The target was a bacterial J domain-containing protein, possibly just one domain of it: MQLERCFEILEIKPGADIEEIKAAYRDAVAVWHPDRFASNPRLKKKAEKKLKEINAAYETLLAHQGGTRNKGSTEGETQSNVEAVAELGTRLVLQACHFIVQKMKRL

The starting binder was a nanobody, numbered here sequentially along its chain: QVQLVESGGGLVRTGGSLRLSCAASGSTDDILYWKWYRQAPGLQREWIATILEDGIPGYASSVEGRFTGSRENEETVYLYLNNLEPEDTAVYYCEVFDIDDLKYYWGQGTQVTVSS

Every structure and every effect on binding described here was computed by structure prediction, so each is a plausible guess and none is a measurement.

We begin with F97L/Y104R, in the binder's CDR3. F97 had rested against the target's Y25, and Y104 against the target's F99. Modelled in complex with the target, this variant was seemingly a weaker binder than the start. The leucine only grazed Y25, and the arginine found no lasting partner. Giving up aromatic packing probably hurt, though we cannot say at which position it mattered more.

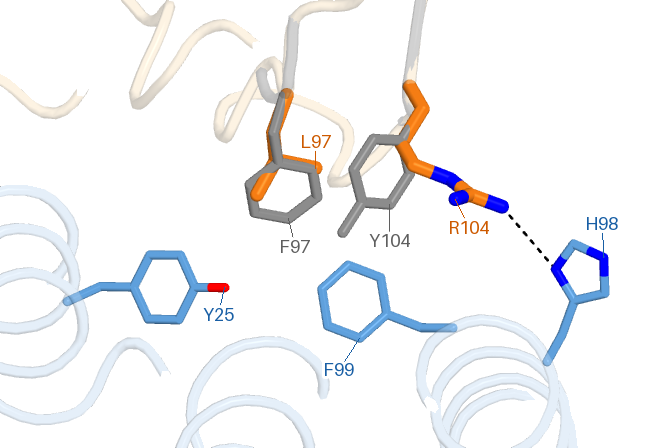
F97L/Y104R is shown near the target's Y25, H98 and F99, with old side chains in gray, new ones in orange and target residues in blue. Dashes in these pictures mark polar contacts in a single prediction; the discussion ignores those that don't recur across predictions.

Next came L32W/Y104W. In CDR1, L32 had nestled against Y25, R26 and V29 on a target helix, while Y104 had leaned on the target's F99. Carrying these changes, the binder was predicted to be much weaker than the start. The model could not place it with confidence, so there were no new contacts to read. Tryptophan may have been too bulky for the leucine's niche.

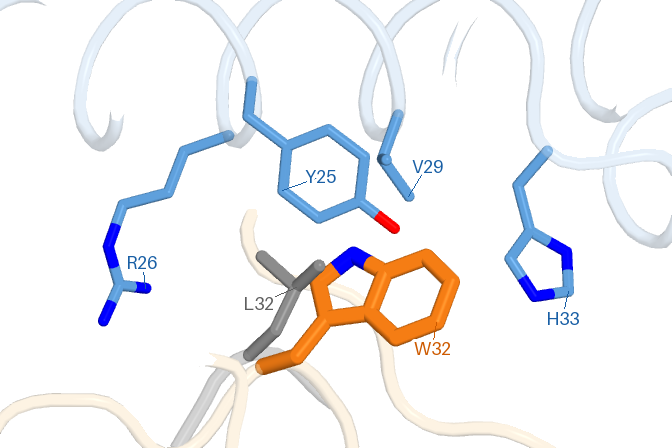
L32W, laid onto the earlier pose, is shown with the target's Y25, R26, V29 and H33.

L32R/Y104D put charges at those same two packing positions. The pair was likely very detrimental to binding, and again no reliable pose emerged. An arginine at 32 would have sat beside the target's R26, and aspartate makes a poor partner for a phenylalanine ring, so either could have been responsible.

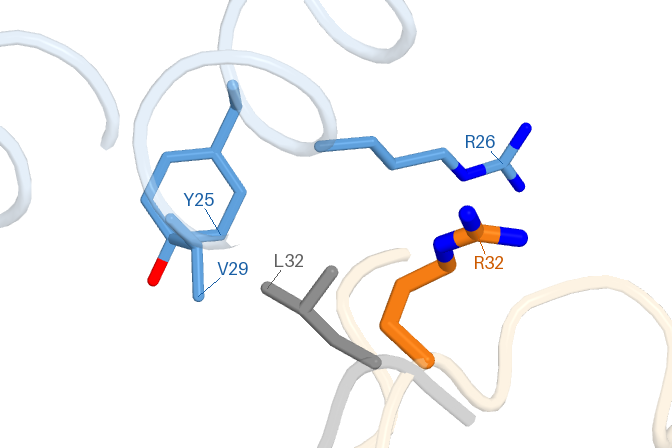
L32R is shown with the target's Y25, R26 and V29.

In Y33W/Y104L, the CDR1 tyrosine being replaced had touched the target's V29 and H33, and Y104 had again been on the target's F99. In the model, this variant seemed a weaker binder than the start. The pose moved, W33 met the target's L88 instead, and L104 made no consistent contact. Perhaps the larger ring did not fit the tyrosine's place, though Y104 was lost too.

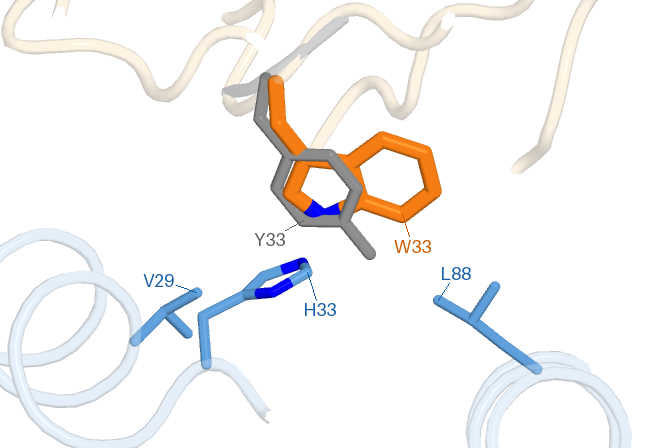
Y33W is shown with the target's V29, H33 and L88, the old binder laid onto the new pose.

D30L/D100Y replaced aspartates in CDR1 and CDR3, each of which had formed a salt bridge with the target's K22. With these changes the binder was probably far weaker than the start, and its placement became uncertain. The natural inference is that this lysine needed a negative partner, which neither leucine nor tyrosine could supply.

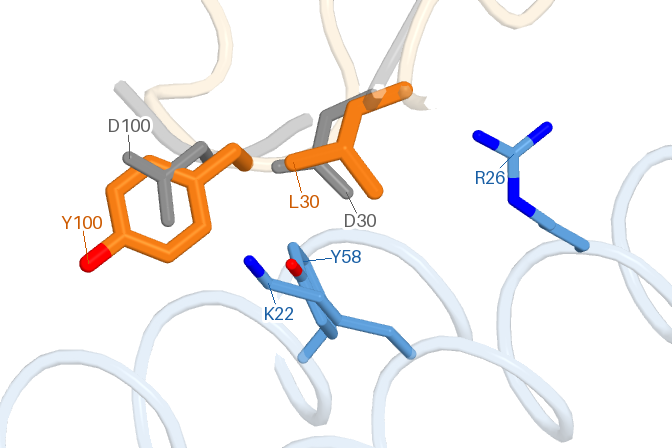
D30L/D100Y, laid onto the earlier pose, is shown with the target's K22, R26 and Y58.

Then came D29E, at a CDR1 residue that had hydrogen-bonded through the backbone to the target's R26. The change was likely neutral for binding, so the start remained the best design so far. The pose shifted, but glutamate kept that bond, as one might expect when the charge is unchanged and the contact runs through the main chain.

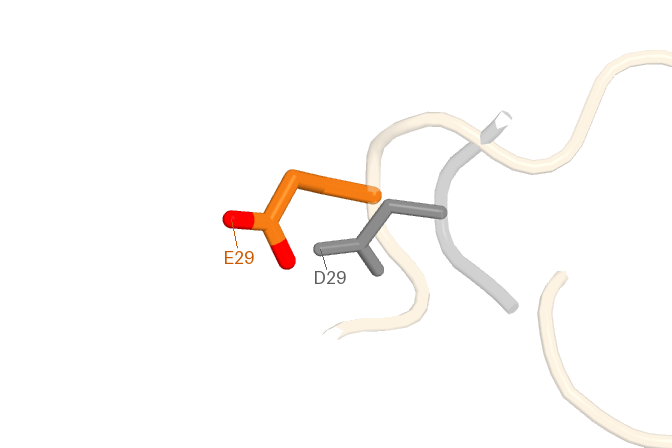
D29E is shown with no target residue close enough to be drawn.

F97W changed only the CDR3 ring that had rested on the target's Y25. Modelled with the target, this variant was seemingly a stronger binder, and it became the best design so far. W97 hydrogen-bonded to Y25. As the pose adjusted, the binder's D30 gained a salt bridge to the target's R26, while its I31 lost a backbone bond to that arginine. Tryptophan offers a ring NH that phenylalanine lacks, which plausibly explains the gain.

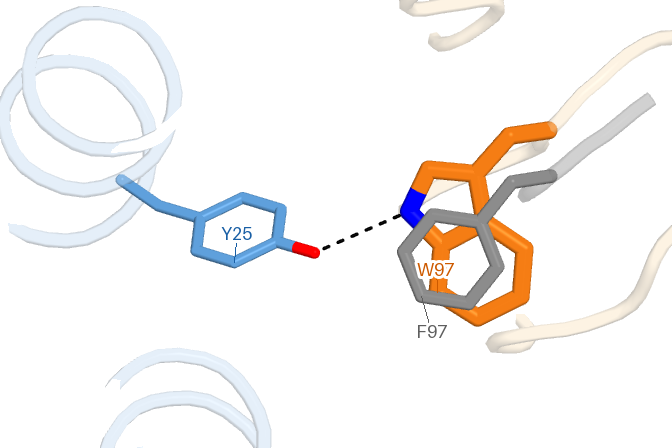
F97W is shown with the target's Y25.

On that background came T50L, in CDR2, where the threonine had both touched and hydrogen-bonded to the target's D35. Carrying it, the binder was predicted to be far weaker than the best design so far. Leucine lay against the target's H33 and D35 without the hydrogen bond. The pose moved, and the binder's L52 and P57 lost packing in that region. A greasy group beside a carboxylate was presumably a poor substitute for a hydroxyl.

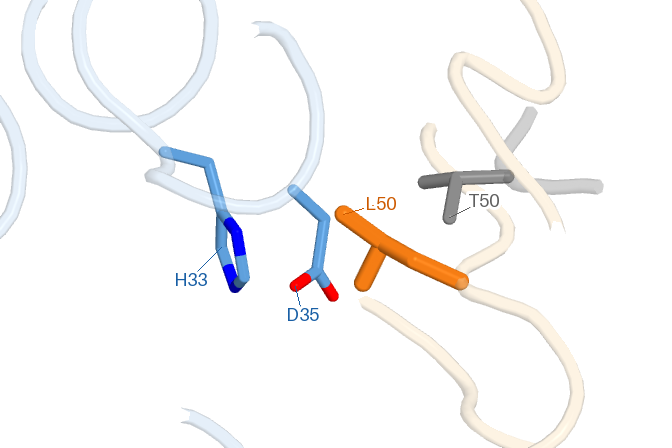
T50L is shown with the target's H33 and D35.

E95I/L102N altered CDR3, where E95 had made no regular contact and L102 had lain across the target's Y58, E59 and L62. Together the changes were likely very harmful to binding, and the model found no trustworthy pose. A small polar amide may have suited that largely hydrophobic patch badly, although the change at 95 could have contributed.

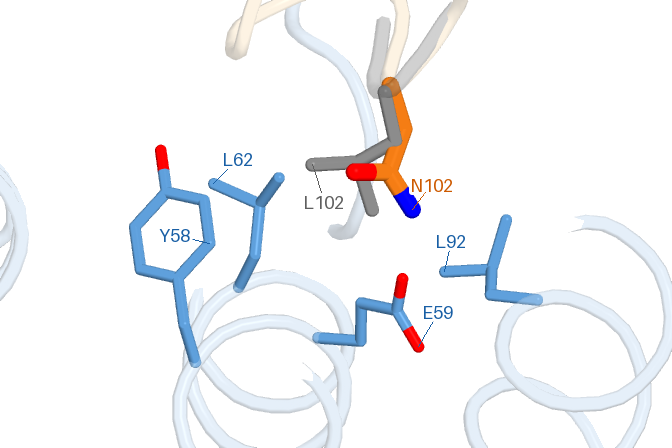
L102N, laid onto the earlier pose, is shown with the target's Y58, E59, L62 and L92.

In T50I/I99T, the binder's T50 had been bonded to the target's D35. Its I99 had sat among the target's K22, Y25, R26 and Y58, with a backbone hydrogen bond to Y58. The modelled variant seemed a far weaker binder than the best design so far. Isoleucine, like leucine before it, touched H33 and D35 but could not donate the threonine's hydrogen bond. T99 held on to Y25 and Y58 but no longer packed against K22 or R26. Both losses may have counted.

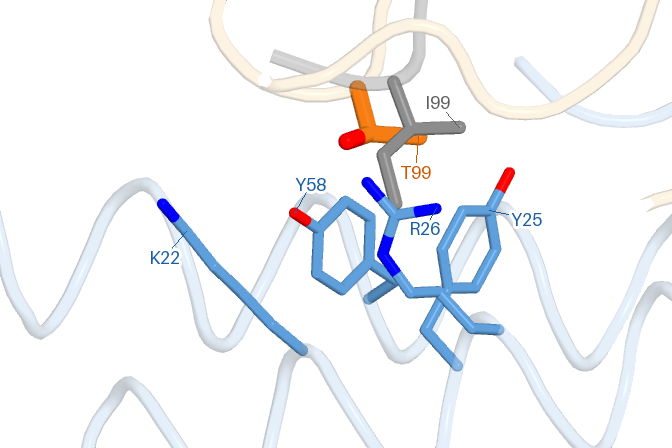
I99T is shown with the target's K22, Y25, R26 and Y58.

D54E/L102N lengthened a CDR2 aspartate that had paired with the target's R36, and replaced the leucine on the target's Y58, E59 and L62. With this pair, the binder was probably much weaker than the best design so far, and it could not be placed reliably. Both variants containing L102N had now behaved this way, which casts suspicion on the asparagine, though it was never tried alone.

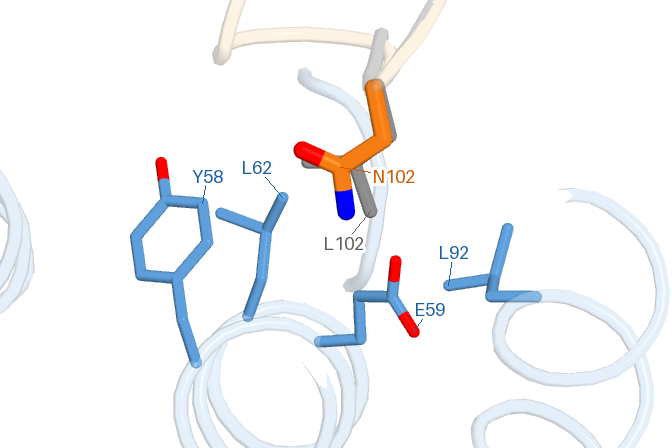
L102N is shown on the earlier pose, beside the target's Y58, E59, L62 and L92.

E53D shortened a CDR2 residue that had formed a salt bridge with the target's R26. Relative to the best design so far, it was likely detrimental to binding. Aspartate kept the bridge, but the pose shifted and the binder's D30 lost its own bridge to R26. The shorter side chain may have preserved its pairing only by pulling the binder into a less favorable position.

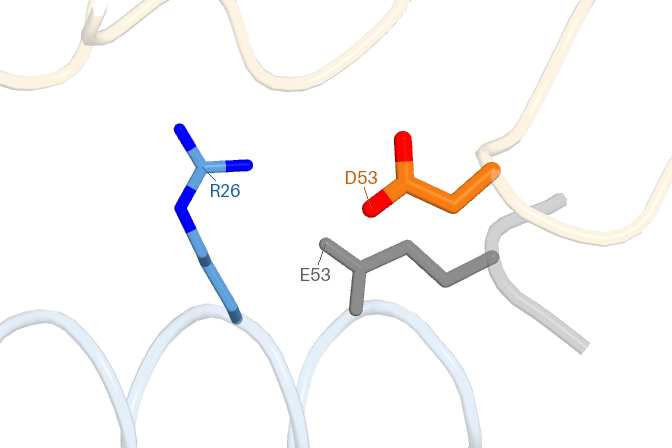
E53D is shown with the target's R26.

D101P changed a CDR3 residue that had no persistent contact with the target. In the modelled complex this variant seemed a stronger binder, and it was carried forward along with F97W. The proline merely brushed the target's L62. The binder's D100 now packed against the target's K22, and its L102 traded the target's L62 for Y25, while its D30 and K35 lost salt bridges. These contacts do not clearly explain the gain; proline may have stiffened the loop in a useful shape.

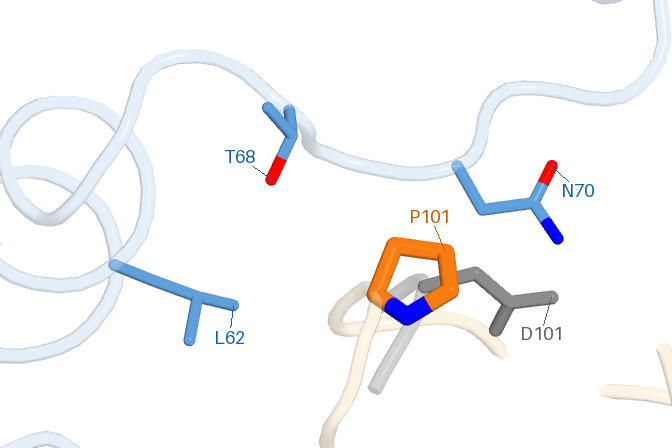
D101P is shown with the target's L62, T68 and N70.

L52Y enlarged the CDR2 leucine that had lain against the target's H33 and R36. Carrying it, the binder was expected to be far weaker than the best design so far. Yet tyrosine kept that packing and added a hydrogen bond to the backbone of R36. The binder's Y33, K35 and W47 gained contacts too, although its P57 came away from the target's D35 and R36. The contacts alone do not account for so large a drop.

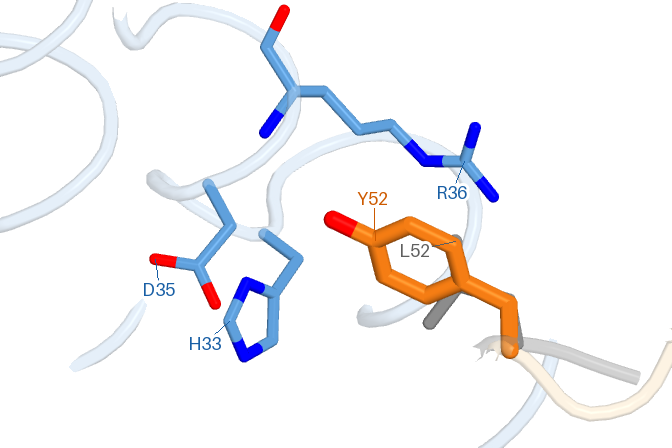
L52Y is shown with the target's H33, D35 and R36, the old binder laid onto the new pose.

L102P replaced a CDR3 leucine that by then touched the target's Y25, N55 and Y58. It was likely neutral for binding and was not kept. In a shifted pose, proline settled on the target's Y58, E59 and L62, and the binder's K35 regained its bridge to the target's D35. Unlike asparagine, proline apparently supplied enough nonpolar surface for this patch.

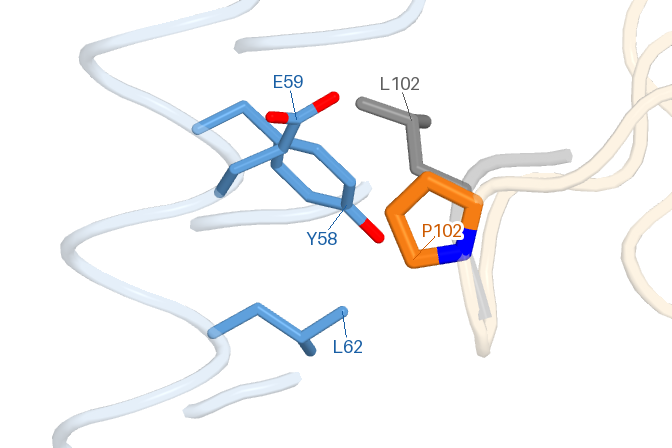
L102P is shown with the target's Y58, E59 and L62, the old binder laid onto the new pose.

L52F/E95V changed the leucine on the target's H33 and R36, along with the CDR3 glutamate that had no stable partner. Modelled with the target, the variant was seemingly a stronger binder, and it became the best design so far. F52 covered the target's H33, D35 and R36, while V95 stayed out of regular contact. The binder's K35 and W47 formed polar bonds to the target's D35, and P57 came away, as it had with tyrosine. Perhaps the site accepted a ring but not its hydroxyl, or perhaps removing the charge at 95 helped; we cannot separate the two.

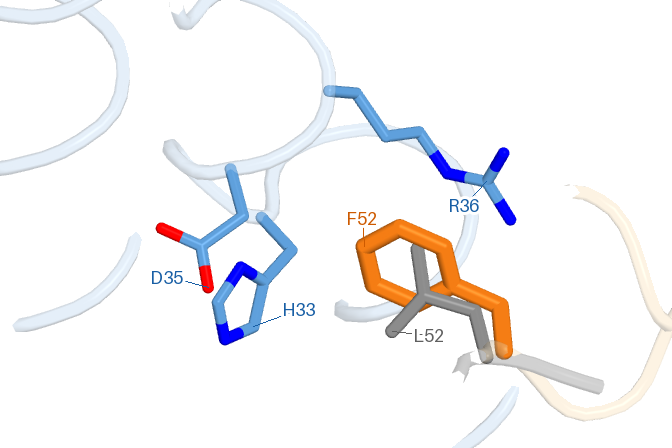
L52F is shown with the target's H33, D35 and R36.

W97H/P101D replaced the tryptophan bonded to the target's Y25 and the proline that skimmed the target's L62. With these changes, the binder was probably weaker than the best design so far. Histidine scarcely reached Y25, the aspartate found no steady partner, and the binder's D30 lost its salt bridge to the target's K22. A smaller ring and a looser loop could each have played a part.

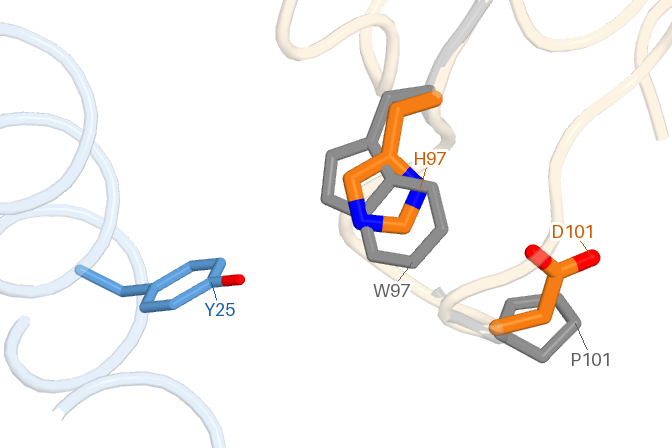
W97H/P101D is shown with the target's Y25, the old binder laid onto the new pose.

The best design overall therefore carried L52F/E95V/F97W/D101P. It had a confidently modelled interface and was predicted to bind far better than the start.

Its sequence was: QVQLVESGGGLVRTGGSLRLSCAASGSTDDILYWKWYRQAPGLQREWIATIFEDGIPGYASSVEGRFTGSRENEETVYLYLNNLEPEDTAVYYCVVWDIDPLKYYWGQGTQVTVSS

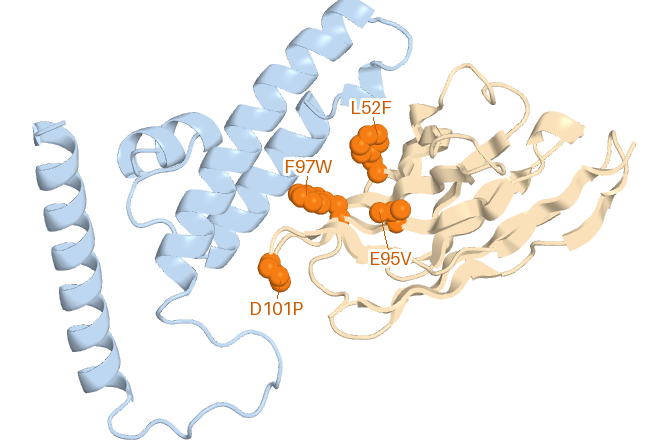
The whole final complex is shown with the target in pale blue, the binder in pale orange and the side chains that differ from the start as orange spheres.

So what did this target want? The predictions favored acidic binder residues facing its basic ones: D30 and D100 at the target's K22, E53 at its R26 and D54 at its R36. Around the target's Y25, V29 and Y58, they favored nonpolar packing from the binder's L32, I99 and L102, with tryptophan at 97 to hydrogen-bond to Y25. At the target's H33 and D35, they favored the binder's Y33 and F52 for packing, and its K35, W47 and especially T50 as polar partners for the aspartate. Proline at binder position 101 helped while hardly touching the target.

The predictions argued against leucine or isoleucine at binder position 50, tyrosine at 52 and a shorter acid at 53. Less certainly, since these changes came in pairs, they also disfavored bulk or charge at 32, tryptophan at 33, smaller side chains at 97 or 99, asparagine at 102, replacing Y104, and removing the acids that faced the target's K22.